Side-chain replacements in a nanobody designed against a bacterial isochorismatase hydrolase

Target, isochorismatase hydrolase: MDEHTRPEFSRSALLTIDLQRDFLDVPGTRAVLPAVRRLTAAFRAAGRPVVHVVRLYLPTAATPTPARVPARGAVPGSAGSQLADDLGGQLDHEALLAGQFQEFGPGEHAMYKPRWSAFYGTRLREHLRATGVTTVVVAGCNYPNCPRSTLVDATERDFRTVAVRDAISGWAAAADRELAGMGIACLPAADVLAGLGES

Starting nanobody, numbered sequentially along the chain: QVQLVESGGGLVQAGGSLRLSCAASGSISNFLAMGWYRQAPGKQRELVAAIFSDGVTVYADSVKGRFTISRDNAKNTVYLQMNSLKPGDTAVYYCNLQIRRGGRHSLYWGQGTQVTVSS

A model of the two together, with the target as the first chain:
Amino acid sequence: MDEHTRPEFSRSALLTIDLQRDFLDVPGTRAVLPAVRRLTAAFRAAGRPVVHVVRLYLPTAATPTPARVPARGAVPGSAGSQLADDLGGQLDHEALLAGQFQEFGPGEHAMYKPRWSAFYGTRLREHLRATGVTTVVVAGCNYPNCPRSTLVDATERDFRTVAVRDAISGWAAAADRELAGMGIACLPAADVLAGLGES
Amino acid sequence: QVQLVESGGGLVQAGGSLRLSCAASGSISNFLAMGWYRQAPGKQRELVAAIFSDGVTVYADSVKGRFTISRDNAKNTVYLQMNSLKPGDTAVYYCNLQIRRGGRHSLYWGQGTQVTVSS
């Protein structure tokens, strides 16, 4: 394992991507929730940052673009836009849409992203740098889209990166090779938990 | 408001067994996770076993097959059955509780109970 890409769990943060009630029917997404709950509990216990990244679809007549897909639920103010049970607190959609990080507890926040990547058009990089984070651990819904885009953007910003393969829905057989070629560590949740305990 | 009381620690010979208990007192609203962490001298605190709100359990690789976590929901108590103990299991064991209250997460630690495994 290359030294410059090796995860540094003592300086890690967990990102959960789009684990919202309306998205639980995306194939495989409900099935990853137990692993994500273990990860969030472990990061809290280790005193490491947790960021719940959410997608919100404003009601609009605007024509879709390649990056602005048609709304599929998660409308601000709806029950379906809320995080899955036990992941975080009640979302304050007005604060989130204004670009604020909503605090759920010490080191635990929610944020809104307008596109696939949690880094695009957001203050996520600045938020992570302010707490000394070097390693980004990604879980969520679903690999071909938001988690993959977020992983790539994290590496482009010189974060060490971990994709938690059994905590990301839609994990494809080729994903391990593709991500490893970019220096992204693909680990099961059990190995992330072990790495946190030994840091 | 929440207090965790650990019990069941002590001195035991290698190969022996102990059963740890952690009782949560006070107002428990939305249970998220309850578990055991341990810290040996000169080491960081590490996860041993946890049980989550959906009943799923997780174990450190070093204790799988030897330790069993269980929960009595009616008593807000979690147990750790520790079998086939090894000198390497010597540590202070801490109970941890995570709950959600009023849209926020609260995390509680017990004061710890010593487990010493002699060879």
């Amino acid at each position: 394992m290359d030294e410059h890409t090796r995860p540094e769990f003592s300086r890690s943060a967990l990102l959960t991507i789009d684990l919202q009630r309306d998205f639980l029917d995306v194939p495989g997404t409900r099935a990853v929730l137990p692993a994500v709950r273990r990860l969030t509990a472990a990061f809290r216990a280790a005193g490491r940052p947790v960021v719940h990244v959410v997608r919100l679809y404003l009601p609009t007549a605007a024509t879709p673009t390649p990056a602005r897909v048609p709304a599929r639920g998660a409308v601000p103010g709806s029950a379906g836009s809320q995080l899955a049970d036990d992941l975080g607190g009640q979302l304050d959609h007005e604060a989130l849409l204004a670009g604020q990080f909503q605090e759920f507890g010490p080191g635990e926040h929610a944020m809104y992203k307008p596109r696939w990547s949690a880094f695009y058009g957001t203050r996520l990089r600045e938020h992570l740098r302010a707490t000394g984070v070097t390693t980004v651990v990604v879980a969520g819904c679903n690999y071909p889209n938001c988690p993959r885009s977020t992983l790539v953007d994290a590496t482009e910003r010189d974060f060490r990166t971990v994709a938690v393969r059994d905590a990301i829905s839609g994990w494809a057989a080729a994903a391990d090779r593709e991500l490893a070629g970019m220096g992204i560590a693909c680990l099961p949740a059990a190995d992330v938990l072990a790495g946190l305990g030994e840091s | 408001q929440v207090q965790l009381v650990e019990s069941g620690g002590g001195l035991v010979q290698a190969g022996g067994s102990l059963r740890l208990s952690c009782a949560a007192s006070g107002s428990i609203s939305n249970f998220l996770a309850m578990g055991w962490y341990r810290q040996a001298p000169g080491k960081q605190r590490e996860l041993v076993a946890a049980i989550f709100s959906d009943g799923v359990t997780v174990y450190a690789d070093s204790v799988k097959g030897r330790f069993t976590i269980s929960r009595d929901n009616a008593k807000n108590t979690v147990y750790l059955q520790m079998n086939s103990l090894k000198p390497g299991d010597t540590a202070v064991y801490y109970c941890n509780l995570q709950i959600r209250r009023g849209g926020r997460h609260s995390l509680y630690w017990g004061q710890g109970t010593q487990v010493t495994v002699s060879s």

All structures and binding changes described here are computed predictions, and none was measured.

Step 1. D54F/Q98W was strongly disfavored by the calculation. In the starting design, Asp54 in CDR2 formed a salt bridge with target Arg37, while Gln98 in CDR3 hydrogen-bonded to target Arg44 and the Ala41 backbone. The variant could not be placed reliably. Losing these polar partners to bulky aromatic rings was a plausible cause, and the starting sequence remained the working design.

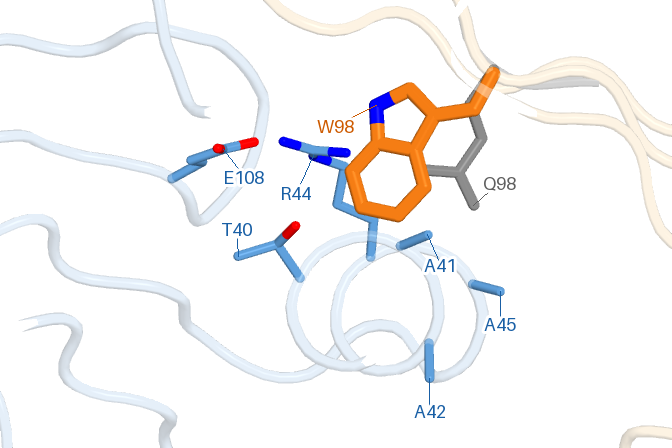
Q98W laid onto the earlier pose near target Ala41 and Arg44, with the old side chain gray, the new one orange and target residues blue. In every panel, a dashed line is a polar contact in that particular model; only those that persist from model to model count as bonds in the text.

Step 2. F52G/V56Q underperformed the working design by a wide margin in silico. In CDR2, Phe52 had rested against target Arg38 and Ala41, and Val56 against Arg38. No dependable complex emerged. Removing the ring and introducing a polar amide probably deprived this helical patch of nonpolar cover.

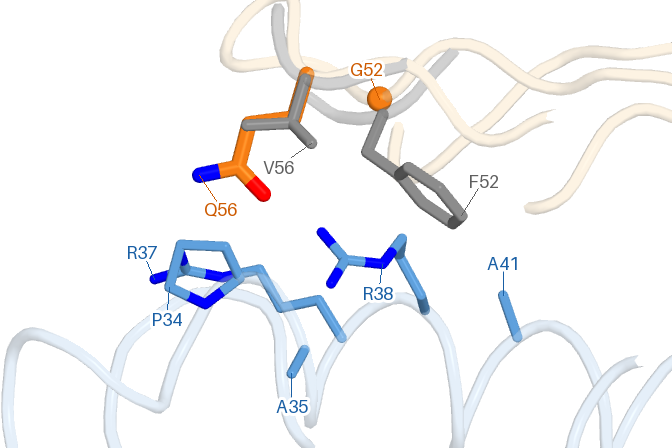
F52G/V56Q laid onto the earlier pose near target Arg37, Arg38 and Ala41.

Step 3. Predicted binding was greatly reduced by F31I/F52R, and the binding mode was again uncertain. Phe31 in CDR1 had made no consistent target contact, so suspicion fell on position 52, where arginine would bring positive charge toward target Arg38. An effect of Ile31 on loop shape could not be excluded.

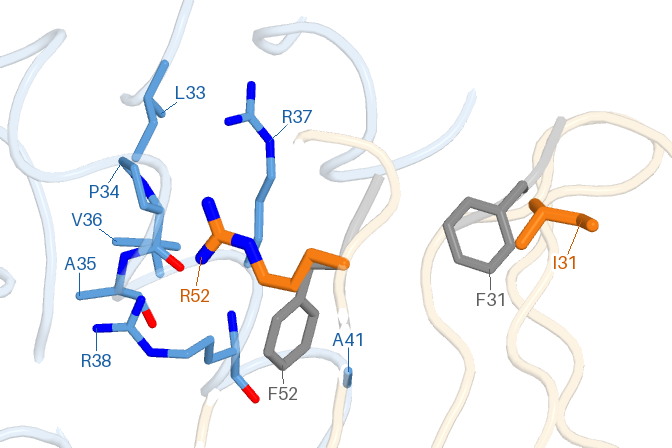
F31I/F52R laid onto the earlier pose near target Arg37, Arg38 and Ala41.

Step 4. R100P/G102R, both in CDR3, was expected to be a much stronger binder and became the working design. Arg100 had formed a salt bridge with target Asp86 and a hydrogen bond to the Gly88 backbone. Pro100 only grazed Asp86, and Arg102, like the glycine before it, had no regular partner. The nanobody shifted, however: framework Tyr37 reached target Ala46, and Gln44 hydrogen-bonded to target Arg48 and the Ser10 backbone. Some contacts lapsed, including the hydrogen bond from binder His105 to target Glu108. The replacements may have reshaped the loop so that the framework seated better.

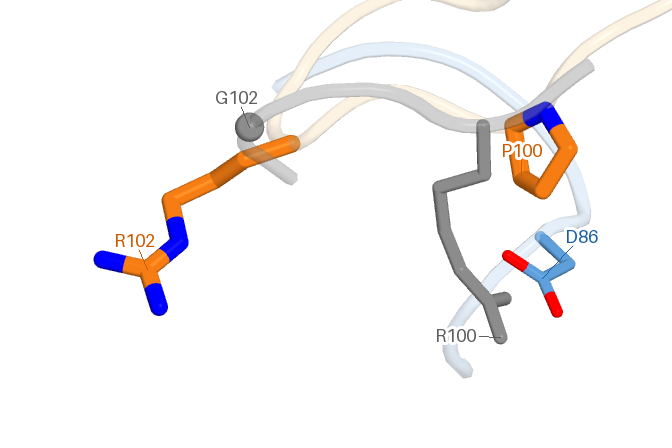
R100P/G102R near target Asp86, with the old binder laid onto the new pose.

Step 5. N30G/V58A was favored by the calculation and was carried forward. Position 30 in CDR1 had no lasting target contact before or after. In CDR2, Ala58 kept the contact that Val58 had made with target Leu193, so a methyl group seemed sufficient there. Binder His105 gained a hydrogen bond to target Arg44, but these small changes did not reveal which replacement mattered.

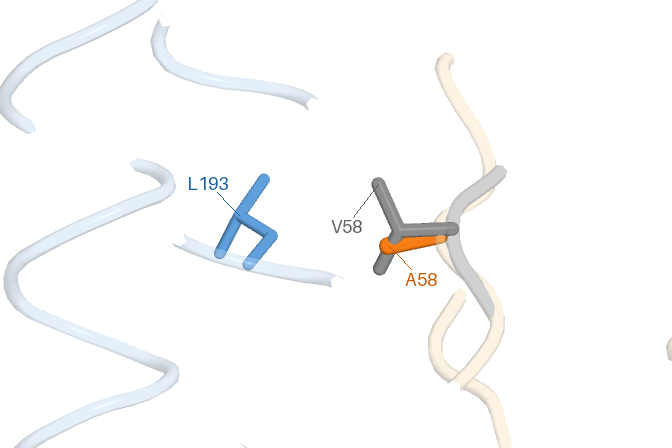
V58A beside target Leu193.

Step 6. With F52H/P100G, predicted binding fell sharply. Phe52 now spanned target Arg38, Ala41 and Leu193, whereas the smaller, more polar histidine touched only Arg37 and Arg38. Gly100 lost the light contact with target Asp86. The nanobody moved, gaining a salt bridge from Asp54 to target Arg37 but giving up framework contacts with target Ala46, Ser10 and Ser199. Poorer nonpolar packing, a more flexible CDR3, or both may have been responsible.

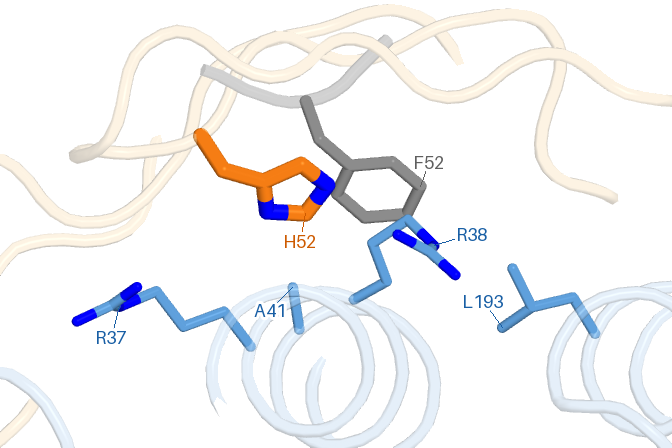
F52H among target Arg37, Arg38, Ala41 and Leu193.

Step 7. F52L/V56P was heavily disfavored by the calculation, which found no reliable binding mode. Leucine kept position 52 hydrophobic but lacked the broad ring that had covered target Arg38, Ala41 and Leu193. Proline, replacing the valine against Arg38, could also have distorted the CDR2 backbone. Hydrophobicity alone was apparently insufficient for this pair of positions.

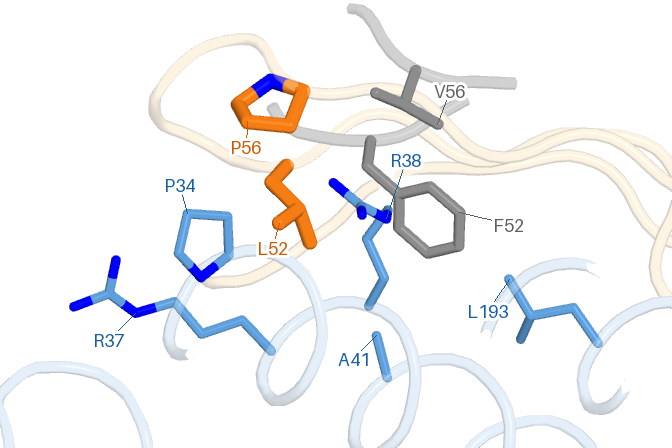
F52L/V56P near target Arg38, Ala41 and Leu193.

Step 8. D54E/P100E underperformed the working design in silico. Asp54 had by then paired with target Arg38, and the longer Glu54 kept that salt bridge while also lying against the arginine. Glu100, in contrast, pressed a negative charge against target Asp86, and binder Leu47 lost its backbone hydrogen bond to target Leu196. Repulsion at position 100, or loss of the proline, was the likelier explanation.

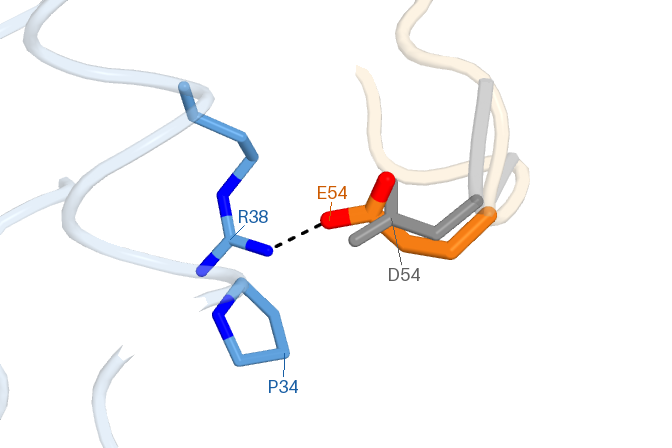
D54E near target Pro34 and Arg38.

Step 9. D54N/L107F was expected to be a far weaker binder and could not be positioned with confidence. Asparagine retained the size of Asp54 but not the charge needed for a salt bridge with target Arg38. In CDR3, Leu107 had leaned on target Arg44, where a rigid phenyl ring may have fitted poorly. The two effects could not be separated.

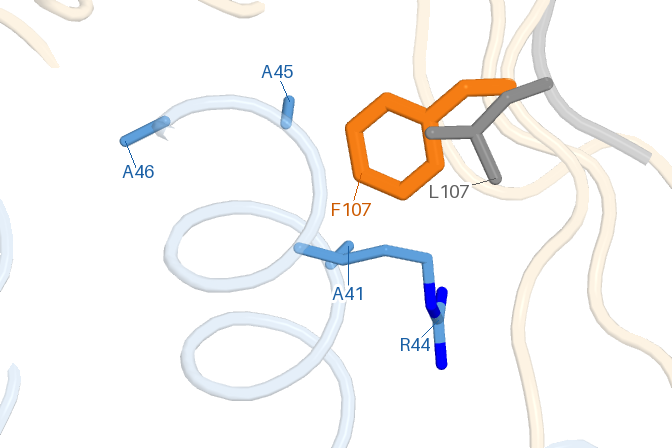
L107F laid onto the earlier pose near target Ala41, Arg44 and Ala45.

Step 10. A33I/G103F markedly reduced predicted binding. Ala33 in CDR1 had only brushed target Ala41, and Gly103 in CDR3 had skimmed Gly88, Gly89 and Gln90. Ile33 made firmer contact with Ala41, and Phe103 with Gln90, while binder His105 lost its hydrogen bond to target Arg44. The contacts hardly explained so large a decline, although crowding or lost glycine flexibility was possible.

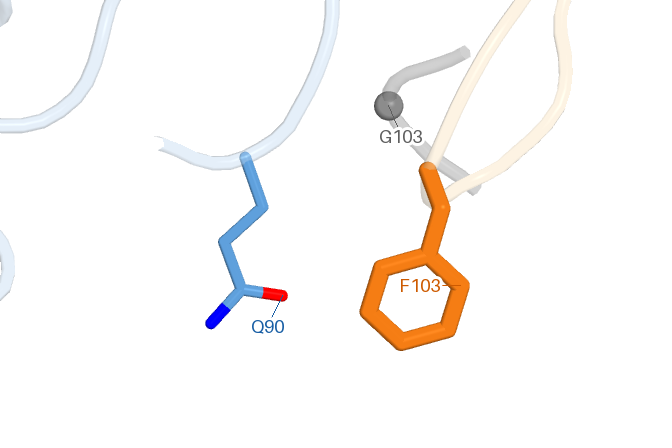
G103F beside target Gln90, with the old binder laid onto the new pose.

Step 11. The calculation strongly disfavored A58Q/H105Q and returned no trustworthy complex. Ala58 had sat against target Leu193, a hydrophobic neighbor likely to suit a long polar side chain poorly. His105 in CDR3 had contacted target Arg44 and Asp86 and hydrogen-bonded to the former. A flexible glutamine may not have reproduced that fit.

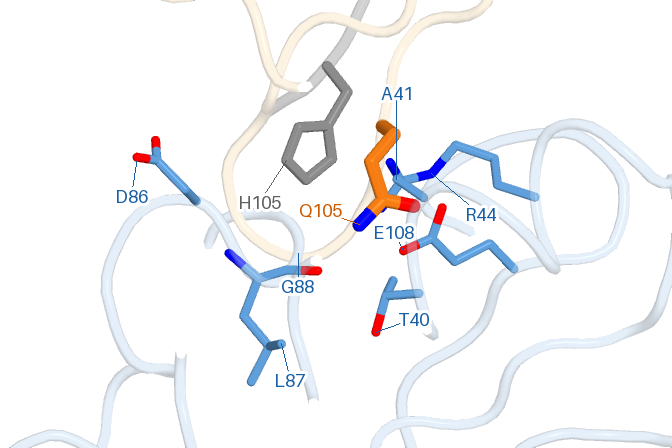
H105Q laid onto the earlier pose near target Arg44, Asp86 and Glu108.

Step 12. D54H/V56L greatly underperformed in silico, leaving the orientation of the nanobody unresolved. Both original residues had engaged target Arg38, Asp54 by charge and Val56 by nonpolar contact. Histidine removed the negative charge, and leucine added bulk beside the same arginine. Either could have unsettled CDR2.

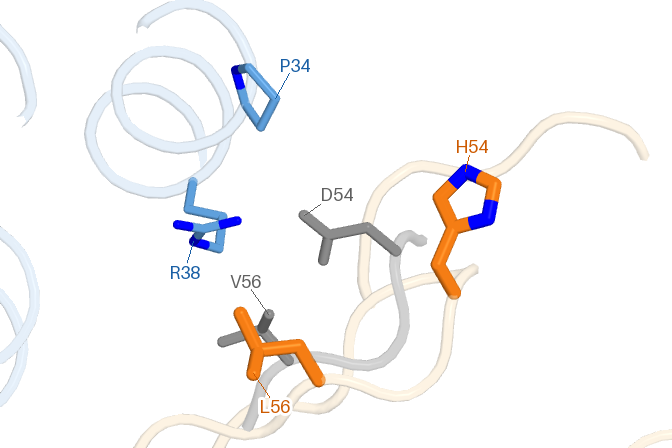
D54H/V56L laid onto the earlier pose near target Pro34 and Arg38.

Step 13. Predicted binding was improved by D54E/H105P, which became the working design. Glu54 again added side-chain contact to its salt bridge with target Arg38. Pro105 stayed against target Arg44 and Asp86 without the hydrogen bond of histidine, showing that bond to be dispensable in the model. Binder Leu32 reached target Arg37, Arg102 met target Asp85, and the Arg101 backbone hydrogen-bonded to target Asp86. Proline may have held CDR3 in a shape suited to these acidic residues. The return of Glu54 in a favored variant also pointed to P100E as the liability in step 8.

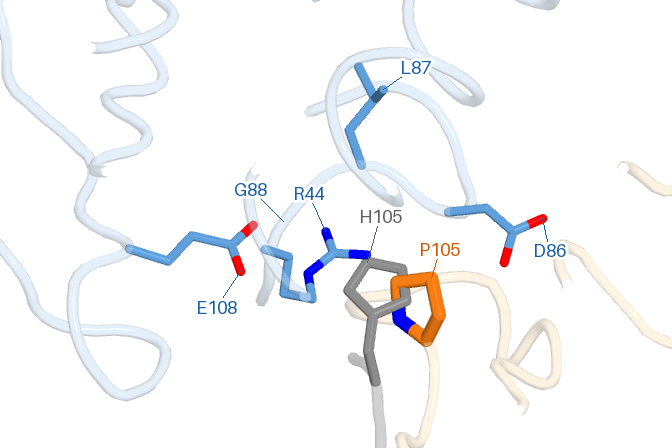
H105P near target Arg44 and Asp86.

Step 14. L32H/P105Y was expected to bind much more weakly, and no credible placement was obtained. Leu32 in CDR1 had lain along target Arg37, where histidine would offer a less hydrophobic surface. Tyrosine removed the backbone constraint of Pro105 and may have been too large for its place against target Arg44 and Asp86.

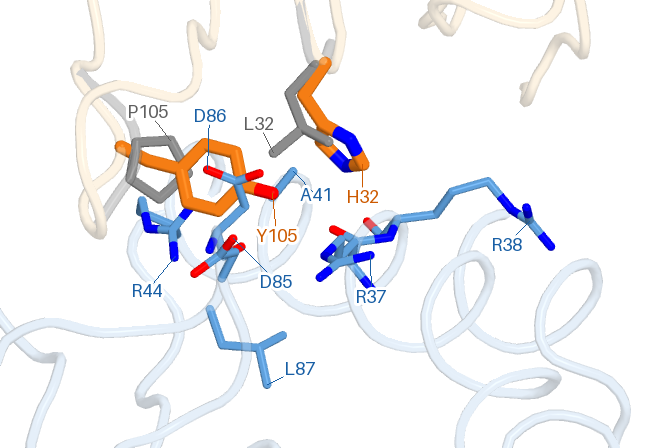
L32H/P105Y laid onto the earlier pose near target Arg37, Arg44 and Asp86.

Step 15. E54D/R101Q left predicted binding essentially unchanged, and the working design was retained. Asp54 preserved the salt bridge with target Arg38. Gln101 only grazed target Asp86, to which the Arg101 backbone had been hydrogen-bonded, and binder Arg102 lost its packing against Asp85 and its backbone bonds to Asp86. Unless opposing effects canceled, these contacts mattered little and either acid served at position 54, suggesting that H105P supplied the gain in step 13.

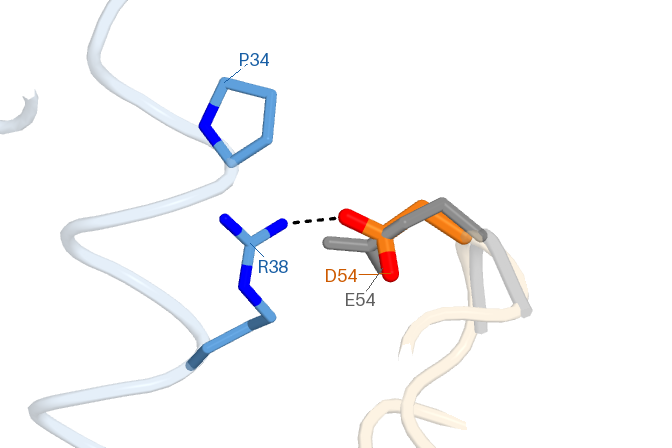
E54D near target Pro34 and Arg38.

Step 16. R102K/P105E was disfavored by the calculation. Arg102 had formed a salt bridge with target Asp85 and backbone hydrogen bonds with Asp86, while Pro105 had rested on Arg44 and Asp86. Neither Lys102 nor Glu105 kept a consistent target contact, and binder Arg101 came near the like-charged target Arg44. CDR3 had probably rearranged, perhaps because it lacked the proline or because Glu105 was repelled by Asp86.

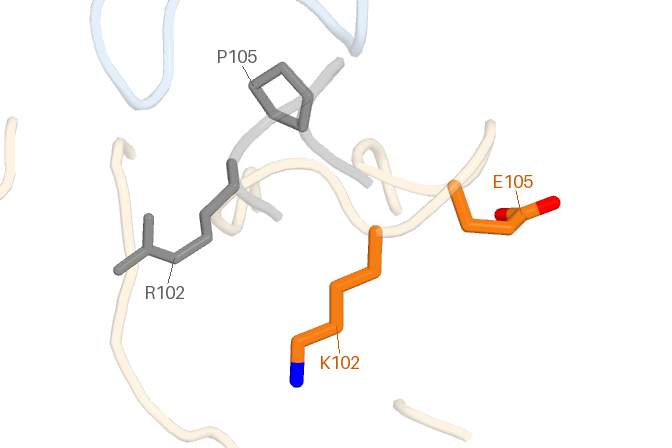
R102K/P105E with the old binder laid onto the new pose, where no target residue is close enough to be drawn.

The best design overall came from step 13 and carried N30G/D54E/V58A/R100P/G102R/H105P. Its interface was modelled with confidence, and it was expected to be a much stronger binder than the starting nanobody.

Final sequence: QVQLVESGGGLVQAGGSLRLSCAASGSISGFLAMGWYRQAPGKQRELVAAIFSEGVTAYADSVKGRFTISRDNAKNTVYLQMNSLKPGDTAVYYCNLQIPRRGRPSLYWGQGTQVTVSS

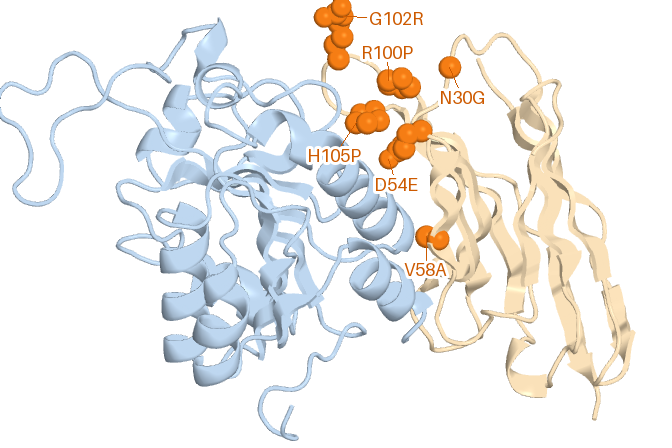
The final complex, with the target pale blue, the binder pale orange and side chains that differ from the start shown as orange spheres.

Because replacements came in pairs, preferences at single positions remained inferences. Around target Arg38 and Leu193, the predictions favored an aromatic Phe52, either acid at binder position 54, and compact nonpolar side chains at 56 and 58. Along target Ala41 to Ala46, the best design kept Gln98 as a hydrogen-bonding partner and Tyr37, Leu107 and Trp109 as packing surfaces. Its framework residues 43 to 47 and Asp61 extended the interface to target Ser10, Arg48 and the C-terminal segment.

In CDR3, the calculation favored designs with proline at 100 and 105, glycine at 103, and Arg102 toward target Asp85 and Asp86, with loop shape apparently counting for more than any one polar bond. The changes to avoid, on these predictions, were replacing Phe52, removing the negative charge at 54, placing an acid near target Asp86, and adding large aromatic side chains to CDR3.